# Designing a minibinder against a bacterial DUF1543 domain-containing protein

Target sequence: MPRLFAVLLGGNCAPRSNIELHDIVFVAGESLAETYPRLLELWFGTPAGLHVDSWLELAVVDGHRIVLGRDPAAAGAKLFFVNLGGYRAGEFAELHARTFVVAASADEAKERAKATLMGDCESVHTDDLYDVDEVLEVGVVGEWHVGLEPGAVPVPLEPHNGWLPLPEELIAAFAARRPDAR

Starting binder: SEDESEKFVEIVQKYMIKWFEELLENGMSPEDAIRNVENFLESVIEAFDVTEEEEEELEEFLEEMKEEVEGQ

Backbone model:
Amino acid sequence: MPRLFAVLLGGNCAPRSNIELHDIVFVAGESLAETYPRLLELWFGTPAGLHVDSWLELAVVDGHRIVLGRDPAAAGAKLFFVNLGGYRAGEFAELHARTFVVAASADEAKERAKATLMGDCESVHTDDLYDVDEVLEVGVVGEWHVGLEPGAVPVPLEPHNGWLPLPEELIAAFAARRPDAR
Amino acid sequence: SEDESEKFVEIVQKYMIKWFEELLENGMSPEDAIRNVENFLESVIEAFDVTEEEEEELEEFLEEMKEEVEGQ
């Protein structure tokens, strides 16, 4: 059974981006490297310079084991990615916090993600305000349906942070065909 | 063009070999390493808009790799 990966990609777009751009994608595989062709396909920018900035396996979320299958998952609980954006006075940036939750709906996922953030922010003396930028249901990844098995022992997600470039020859092979990946 | 197709196939084959060898160096059994290379090839076929002719050629190459593992 393949594993579910969340992958933070970094790179640039044509004709030019003055700073690096980022996105999150979801892929299934037995190892991250076997998914590199899919990462190139999912990346919205130029293939040259594409790299992974962080990745993690989504093995257990909110006491649910992630199980990939060929058939649609049972109705009910769903896996969500929630991206929260906010601002801090005096800081030239939009700040982001990212989380994964299991919920019955996007609205519930938003509420749970905000509650988690608000709990953390109560100890901070700033005017930080975070709101939901994106809520993505992670229900189908390639040919795989994401199933959730309750009753798993909670385990923290373990991100692998660091710059990991994709192989240049693989990028070149993809770029030669990419003008229309179809 | 046929020249572009040949270059593409050669790059993928080179990487299949390189990946196989790296997996062996990291302690993976030959049987498991070849399965990973097979998964990688499937990812290429799905993501790179591979032609039927290119797919057939790459699948034949994979079978040759499998035969070498079994003949060991």
């Amino acid at each position: 059974m393949p594993r579910l990966f969340a992958v933070l990609l970094g790179g640039n777009c044509a004709p030019r981006s003055n700073i690096e751009l980022h996105d999150i994608v979801f892929v299934a595989g037995e190892s991250l490297a076997e998914t590199y062709p899919r990462l190139l396909e999912l990346w919205f920018g130029t293939p040259a310079g594409l790299h992974v900035d962080s990745w993690l396996e989504l093995a257990v979320v909110d006491g649910h084991r992630i199980v990939l299958g060929r058939d649609p998952a049972a109705a009910g609980a769903k896996l969500f990615f929630v991206n929260l954006g906010g601002y801090r006075a005096g800081e030239f940036a939009e700040l982001h916090a990212r989380t994964f939750v299991v919920a019955a709906s996007a609205d519930e996922a938003k509420e749970r993600a905000k509650a988690t953030l608000m709990g953390d922010c109560e100890s901070v003396h700033t005017d930080d305000l975070y709101d939901v930028d994106e809520v993505l249901e992670v229900g189908v990844v390639g040919e795989w349906h994401v199933g959730l098995e309750p009753g798993a022992v909670p385990v923290p997600l373990e991100p692998h942070n660091g710059w990991l470039p994709l192989p240049e020859e693989l990028i070149a092979a993809f770029a030669a065909r990419r003008p229309d990946a179809r | 063009s046929e020249d572009e197709s040949e270059k593409f196939v050669e790059i993928v084959q080179k990487y299949m070999i390189k990946w196989f060898e790296e997996l062996l160096e990291n302690g993976m059994s030959p049987e498991d390493a070849i399965r990973n290379v097979e998964n990688f090839l499937e990812s290429v076929i799905e993501a790179f808009d591979v032609t039927e002719e290119e797919e057939e050629e790459l699948e034949e190459f994979l079978e040759e790799m499998k035969e070498e593992v079994e003949g060991q």

All structures and binding changes here are computational predictions, not experimental observations.

## 1. p.Phe48Met

The binder's Phe48, in a loop, rests against the target's Pro37, Leu170, Ala173 and Phe174. In silico, the p.Phe48Met variant's affinity improves over the starting design, and it becomes the template for further swaps. Met48 keeps the Ala173 and Phe174 contacts. The binder's Ala47 gains a backbone hydrogen bond to target Arg178, while its Lys14 stops packing against target Glu169. A flexible side chain may let the loop settle better.

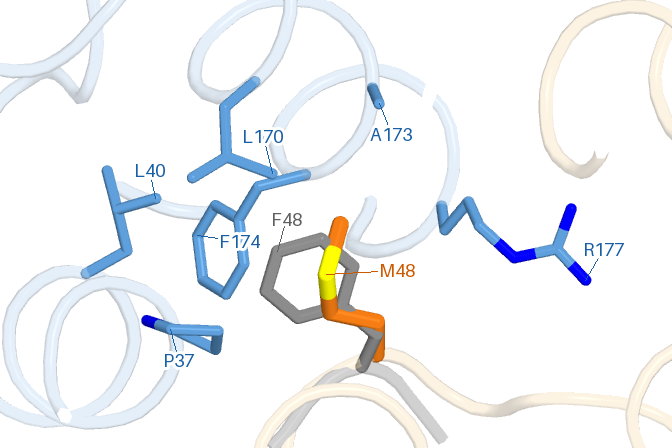
p.Phe48Met near target Leu170, Ala173 and Phe174, with the old side chain gray, the new one orange and target residues blue. In every panel, a dashed line is a polar contact in that particular model; the text goes by what most predictions agree on, which may be fewer bonds.

## 2. p.Phe40Trp/p.Ser43Glu

In the binder's second helix, Phe40 contacts target Glu34, Pro37 and Leu170, while Ser43 touches Pro37 and hydrogen-bonds to the Glu34 backbone. Our model estimates that the pair sharply diminishes binding. No reliable complex emerges. Tryptophan may be too bulky, or glutamate unwelcome near Glu34, but their effects cannot be separated.

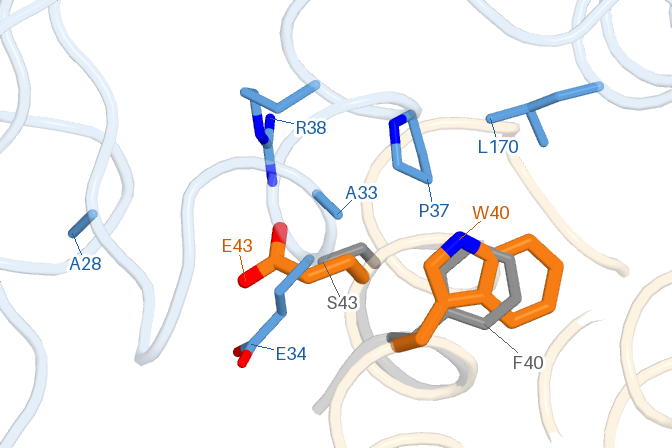
p.Phe40Trp/p.Ser43Glu beside target Glu34, Pro37, Arg38 and Leu170.

## 3. p.Phe8Asp

Phe8, in the binder's first helix, lies against target Ala173 and Arg177. The p.Phe8Asp variant is predicted to engage the target far less strongly than the template does. Its placement is uncertain. Aspartate could in principle pair with arginine, but probably cannot replace the ring's broad nonpolar surface.

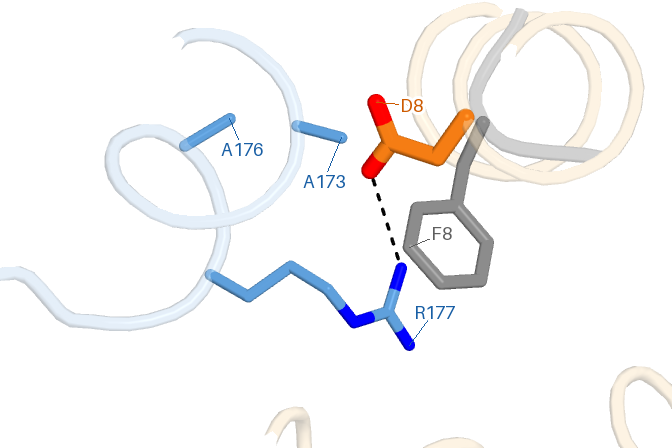
p.Phe8Asp beside target Ala173, Ala176 and Arg177.

## 4. p.Val44Ile

The binder's Val44, in the second helix, touches target Pro37. In silico, the p.Val44Ile variant's affinity declines relative to the template. Ile44 still meets Pro37, but binder Asn36 loses its hydrogen bond to target Ser31, and binder Phe40 leaves target Glu34. The salt bridge to target Glu169 passes from binder Lys14 to Lys18. The extra carbon may nudge the helix out of position.

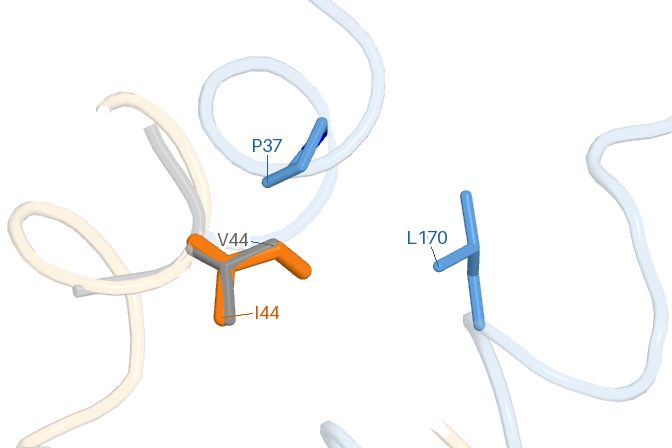
p.Val44Ile beside target Pro37 and Leu170.

## 5. p.Phe8Gln

This swap puts a neutral amide in place of the binder ring that covers target Ala173 and Arg177. Our model estimates that p.Phe8Gln greatly weakens binding. The variant has no dependable docking arrangement, suggesting that aspartate's problem is lost packing and not merely its charge.

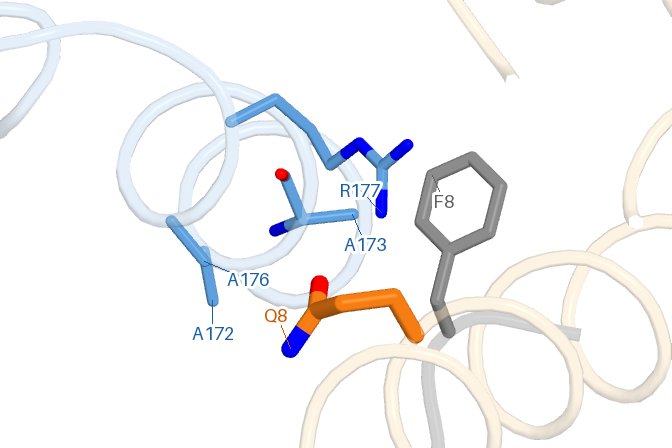
p.Phe8Gln beside target Ala172, Ala173, Ala176 and Arg177.

## 6. p.Tyr15Leu/p.Trp19Leu

In the binder's first helix, Tyr15 contacts target Pro167 and Glu169, and Trp19 contacts target Ala33, Tyr36 and Pro167. The double variant is predicted to engage the target more strongly than the template does, and replaces it. Leu15 meets Leu170, Leu19 only grazes Ala33, and binder Lys14 loses its salt bridge to Glu169. Smaller nonpolar side chains may seat the helix better, though the contacts do not explain the gain and neither swap can be credited alone.

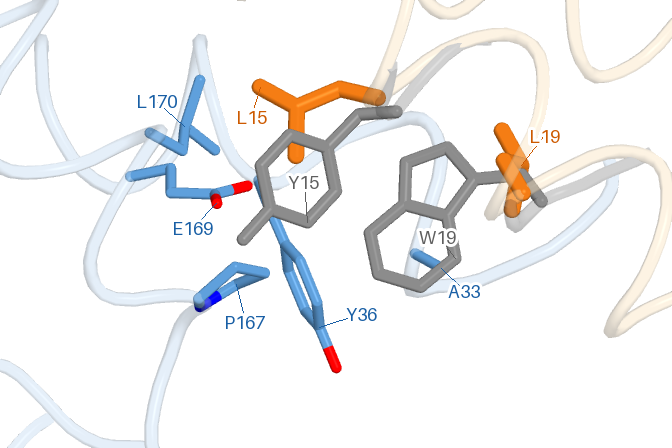
p.Tyr15Leu/p.Trp19Leu near target Ala33, Tyr36, Pro167, Glu169 and Leu170.

## 7. p.Phe40Met/p.Thr51Gln

The binder's Phe40 spans target Glu34, Pro37 and Leu170, while its loop residue Thr51 brushes target Arg177. In silico, this variant's affinity falls steeply relative to the template. The model cannot place it reliably. Losing the well-embedded ring is the likelier cause, but Gln51 may contribute.

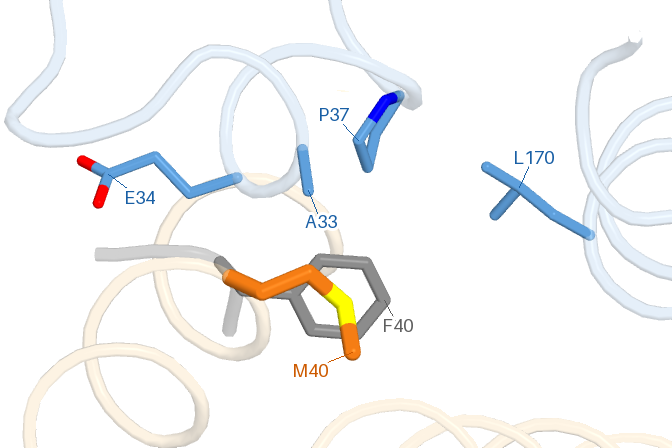
p.Phe40Met beside target Ala33, Glu34, Pro37 and Leu170.

## 8. p.Lys18Arg/p.Glu54Asp

The binder's Lys18, in the first helix, has no lasting target contact, while Glu54, in the third, forms a salt bridge with target Arg177. Our model estimates that the pair greatly diminishes binding. Yet Arg18 pairs with target Glu169 and Asp54 still pairs with Arg177. The shorter aspartate might strain that pairing, but the contacts leave the drop unexplained.

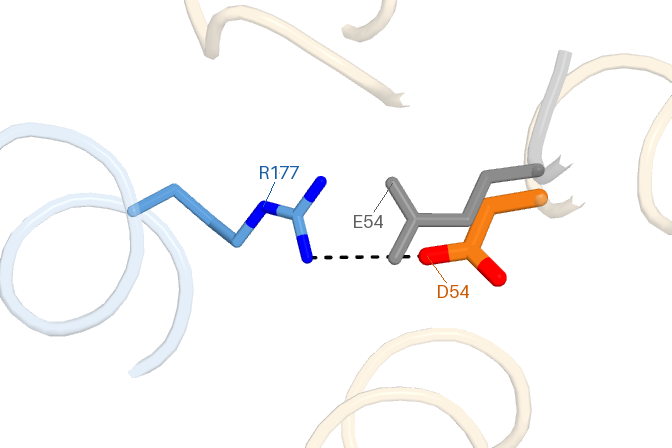
p.Glu54Asp beside target Arg177.

## 9. p.Asn36Tyr

Asn36, in the binder's second helix, hydrogen-bonds to both the backbone and side chain of target Ser31. The p.Asn36Tyr variant is predicted to engage the target much less strongly than the template does. No convincing complex forms. A bulky ring probably cannot reproduce the compact amide's bonding geometry.

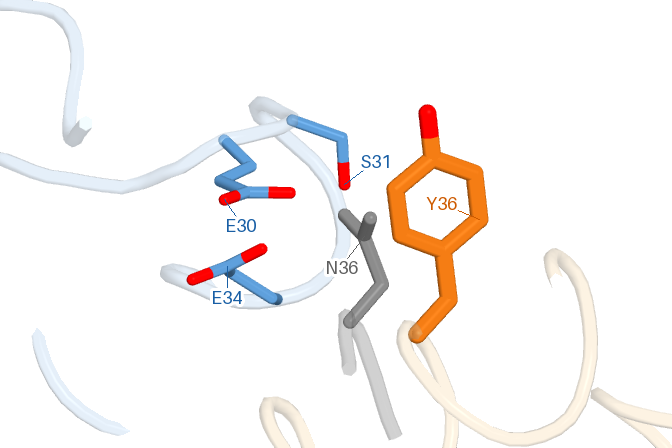
p.Asn36Tyr beside target Glu30, Ser31 and Glu34.

## 10. p.Phe8Gln

This swap returns on the template carrying Leu15 and Leu19, where binder Phe8 still covers target Ala173 and Arg177. In silico, affinity declines relative to the template. Gln8 touches and hydrogen-bonds to Arg177 but leaves Ala173. Binder Phe40 and Met48 both lose target Leu170, and binder Asp49 loses its backbone hydrogen bond to Arg177. The new polar contact apparently cannot make up for the ring's packing.

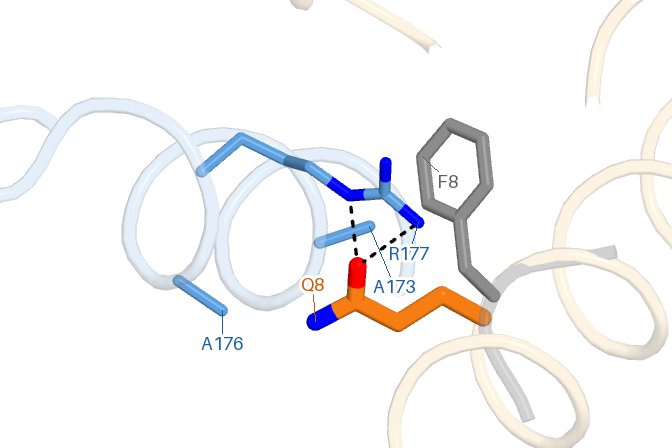
p.Phe8Gln beside target Ala173, Ala176 and Arg177.

## 11. p.Asn39Lys

The binder's Asn39, in the second helix, lies against target Glu34 and hydrogen-bonds to it. Our model estimates that p.Asn39Lys sharply reduces binding. Lys39 still touches Glu34 but forms neither a hydrogen bond nor a salt bridge, and binder Phe40 loses target Leu170. A short, well-aimed donor seems to matter more here than opposite charge.

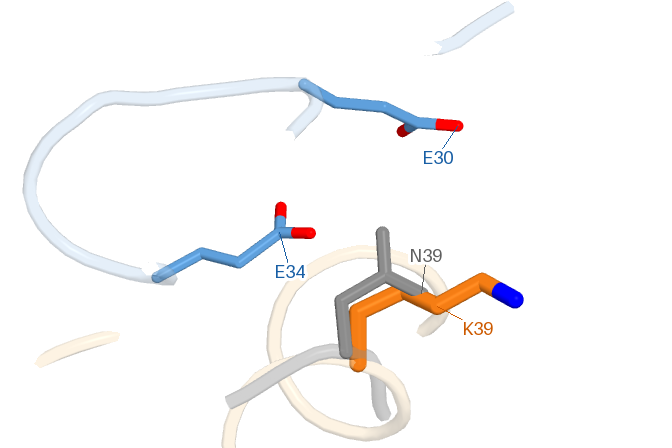
p.Asn39Lys beside target Glu30 and Glu34.

## 12. p.Val44Ser/p.Glu54Asp

Binder Val44 sits against target Pro37, and binder Glu54 pairs with target Arg177. This variant is predicted to engage the target less strongly than the template does. Both contacts survive, but binder Ser43 and Asp49 lose hydrogen bonds to target Glu34 and Arg177, respectively, and binder Met48 leaves target Leu170. Valine's size may be just what Pro37 suits, though Asp54 could equally be responsible.

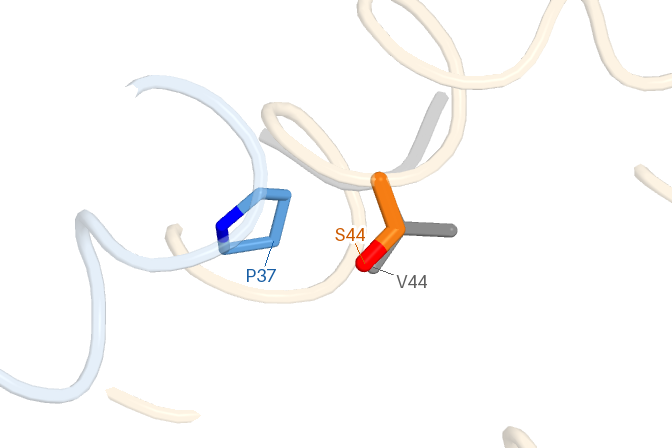
p.Val44Ser beside target Pro37.

## 13. p.Glu54Leu

Here the binder's Glu54, the salt-bridge partner of target Arg177, changes alone. In silico, the p.Glu54Leu variant's affinity drops below the template's. Leu54 only skims Arg177, and binder Phe40 loses target Leu170. The missing charge pair is the likely cost.

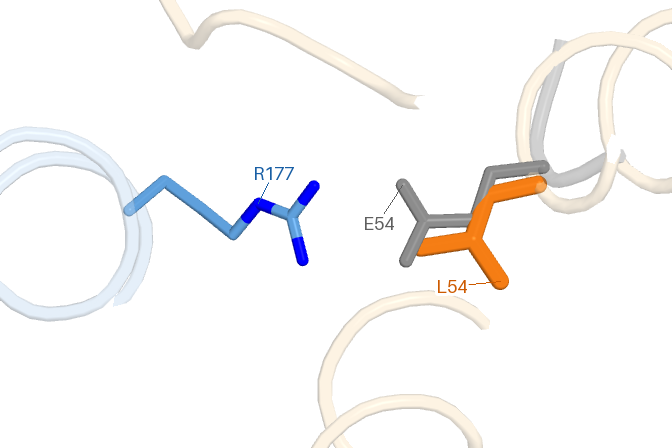
p.Glu54Leu beside target Arg177.

## 14. p.Asn36Tyr/p.Ala47Glu

Binder Asn36 hydrogen-bonds to target Ser31. Binder Ala47, late in the second helix, touches target Pro37 and Glu41 and bonds through its backbone to Arg178. Our model estimates that the pair severely diminishes binding. The variant cannot be positioned with confidence. Glu47 might repel Glu41, but Tyr36 alone already produces a large predicted loss, so little can be learned about position 47.

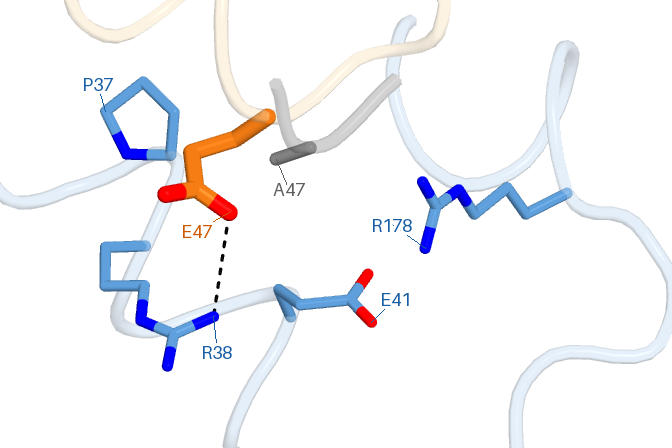
p.Ala47Glu near target Pro37, Arg38, Glu41 and Arg178.

## 15. p.Lys18Arg

The binder's Lys18, which makes no persistent target contact, now changes alone. The p.Lys18Arg variant is predicted to engage the target about as strongly as the template does, and is not carried forward. Arg18 forms a salt bridge with target Glu169, and binder Leu15 gains contact with target Pro167. The bridge may be too exposed to water to add much. This points to Asp54, alone or combined with Arg18, as the problem in variant 8.

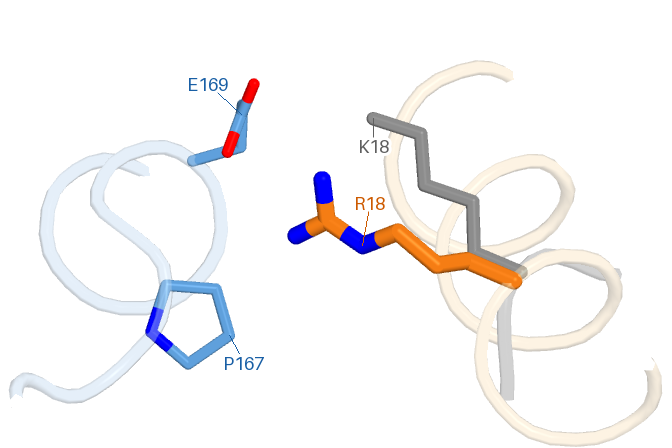
p.Lys18Arg beside target Pro167 and Glu169.

## 16. p.Ser43Leu

The binder's Ser43 touches target Pro37 and hydrogen-bonds to the backbone of target Glu34. In silico, the p.Ser43Leu variant's affinity improves greatly over the template, and the swap is kept. Leu43 gives up the hydrogen bond and nestles against target Thr35, Pro37 and Arg38. Binder Glu46 gains a salt bridge to Arg38, and binder Leu19 and Asn36 settle against target Ala33 and Glu34, respectively, although binder Ala47 leaves Pro37. Leucine probably covers surface that serine leaves open.

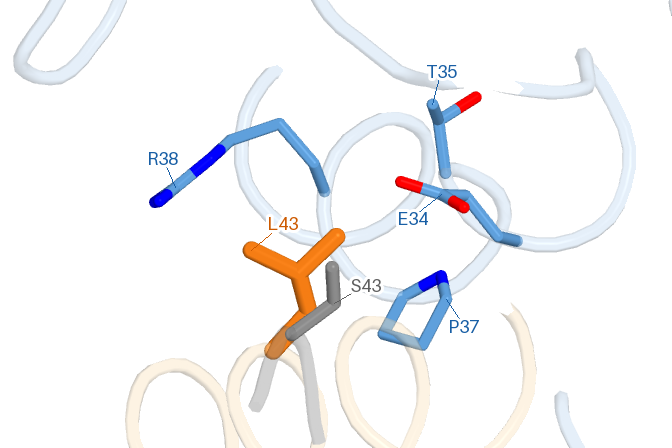
p.Ser43Leu beside target Glu34, Thr35, Pro37 and Arg38.

## What this target wants

The best design is variant 16, carrying p.Tyr15Leu/p.Trp19Leu/p.Ser43Leu/p.Phe48Met. Its interface is modelled with confidence, and its predicted binding is far stronger than the starting design's.

Final binder: SEDESEKFVEIVQKLMIKLFEELLENGMSPEDAIRNVENFLELVIEAMDVTEEEEEELEEFLEEMKEEVEGQ

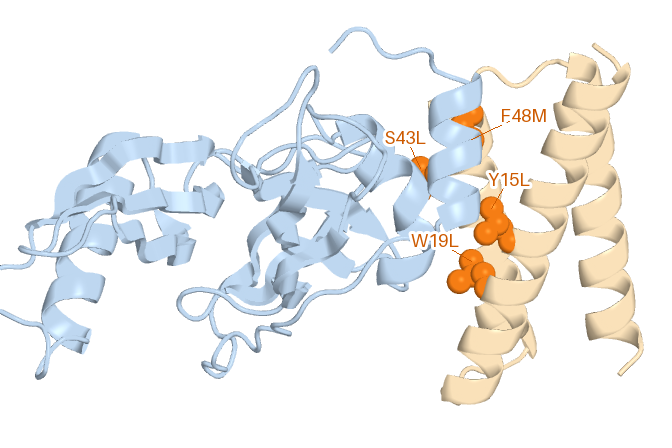
The final complex, with the target pale blue, the binder pale orange and side chains changed from the start as orange spheres.

The predictions favor nonpolar coverage of the target's helical patch around Pro37, Leu170, Ala173 and Phe174. On the binder, that means a ring at position 8, leucine at 43, valine at 44 and flexible methionine at 48. Leucines at 15 and 19 are favored as a pair. Phe40 is worth keeping, although it is only ever replaced alongside another swap.

Around that patch, the predictions favor short amides at binder positions 36 and 39, facing target Ser31 and Glu34, and glutamate at 54, facing target Arg177. The final model also pairs binder Arg35 and Glu46 with target Glu30 and Arg38, respectively, though neither position is tested.

They disfavor polar replacements for binder Phe8, isoleucine at 44, tyrosine at 36, lysine at 39, and leucine or probably aspartate at 54. An extra salt bridge from position 18 brings no predicted benefit, whereas well-fitted nonpolar packing at 43 brings the clearest gain.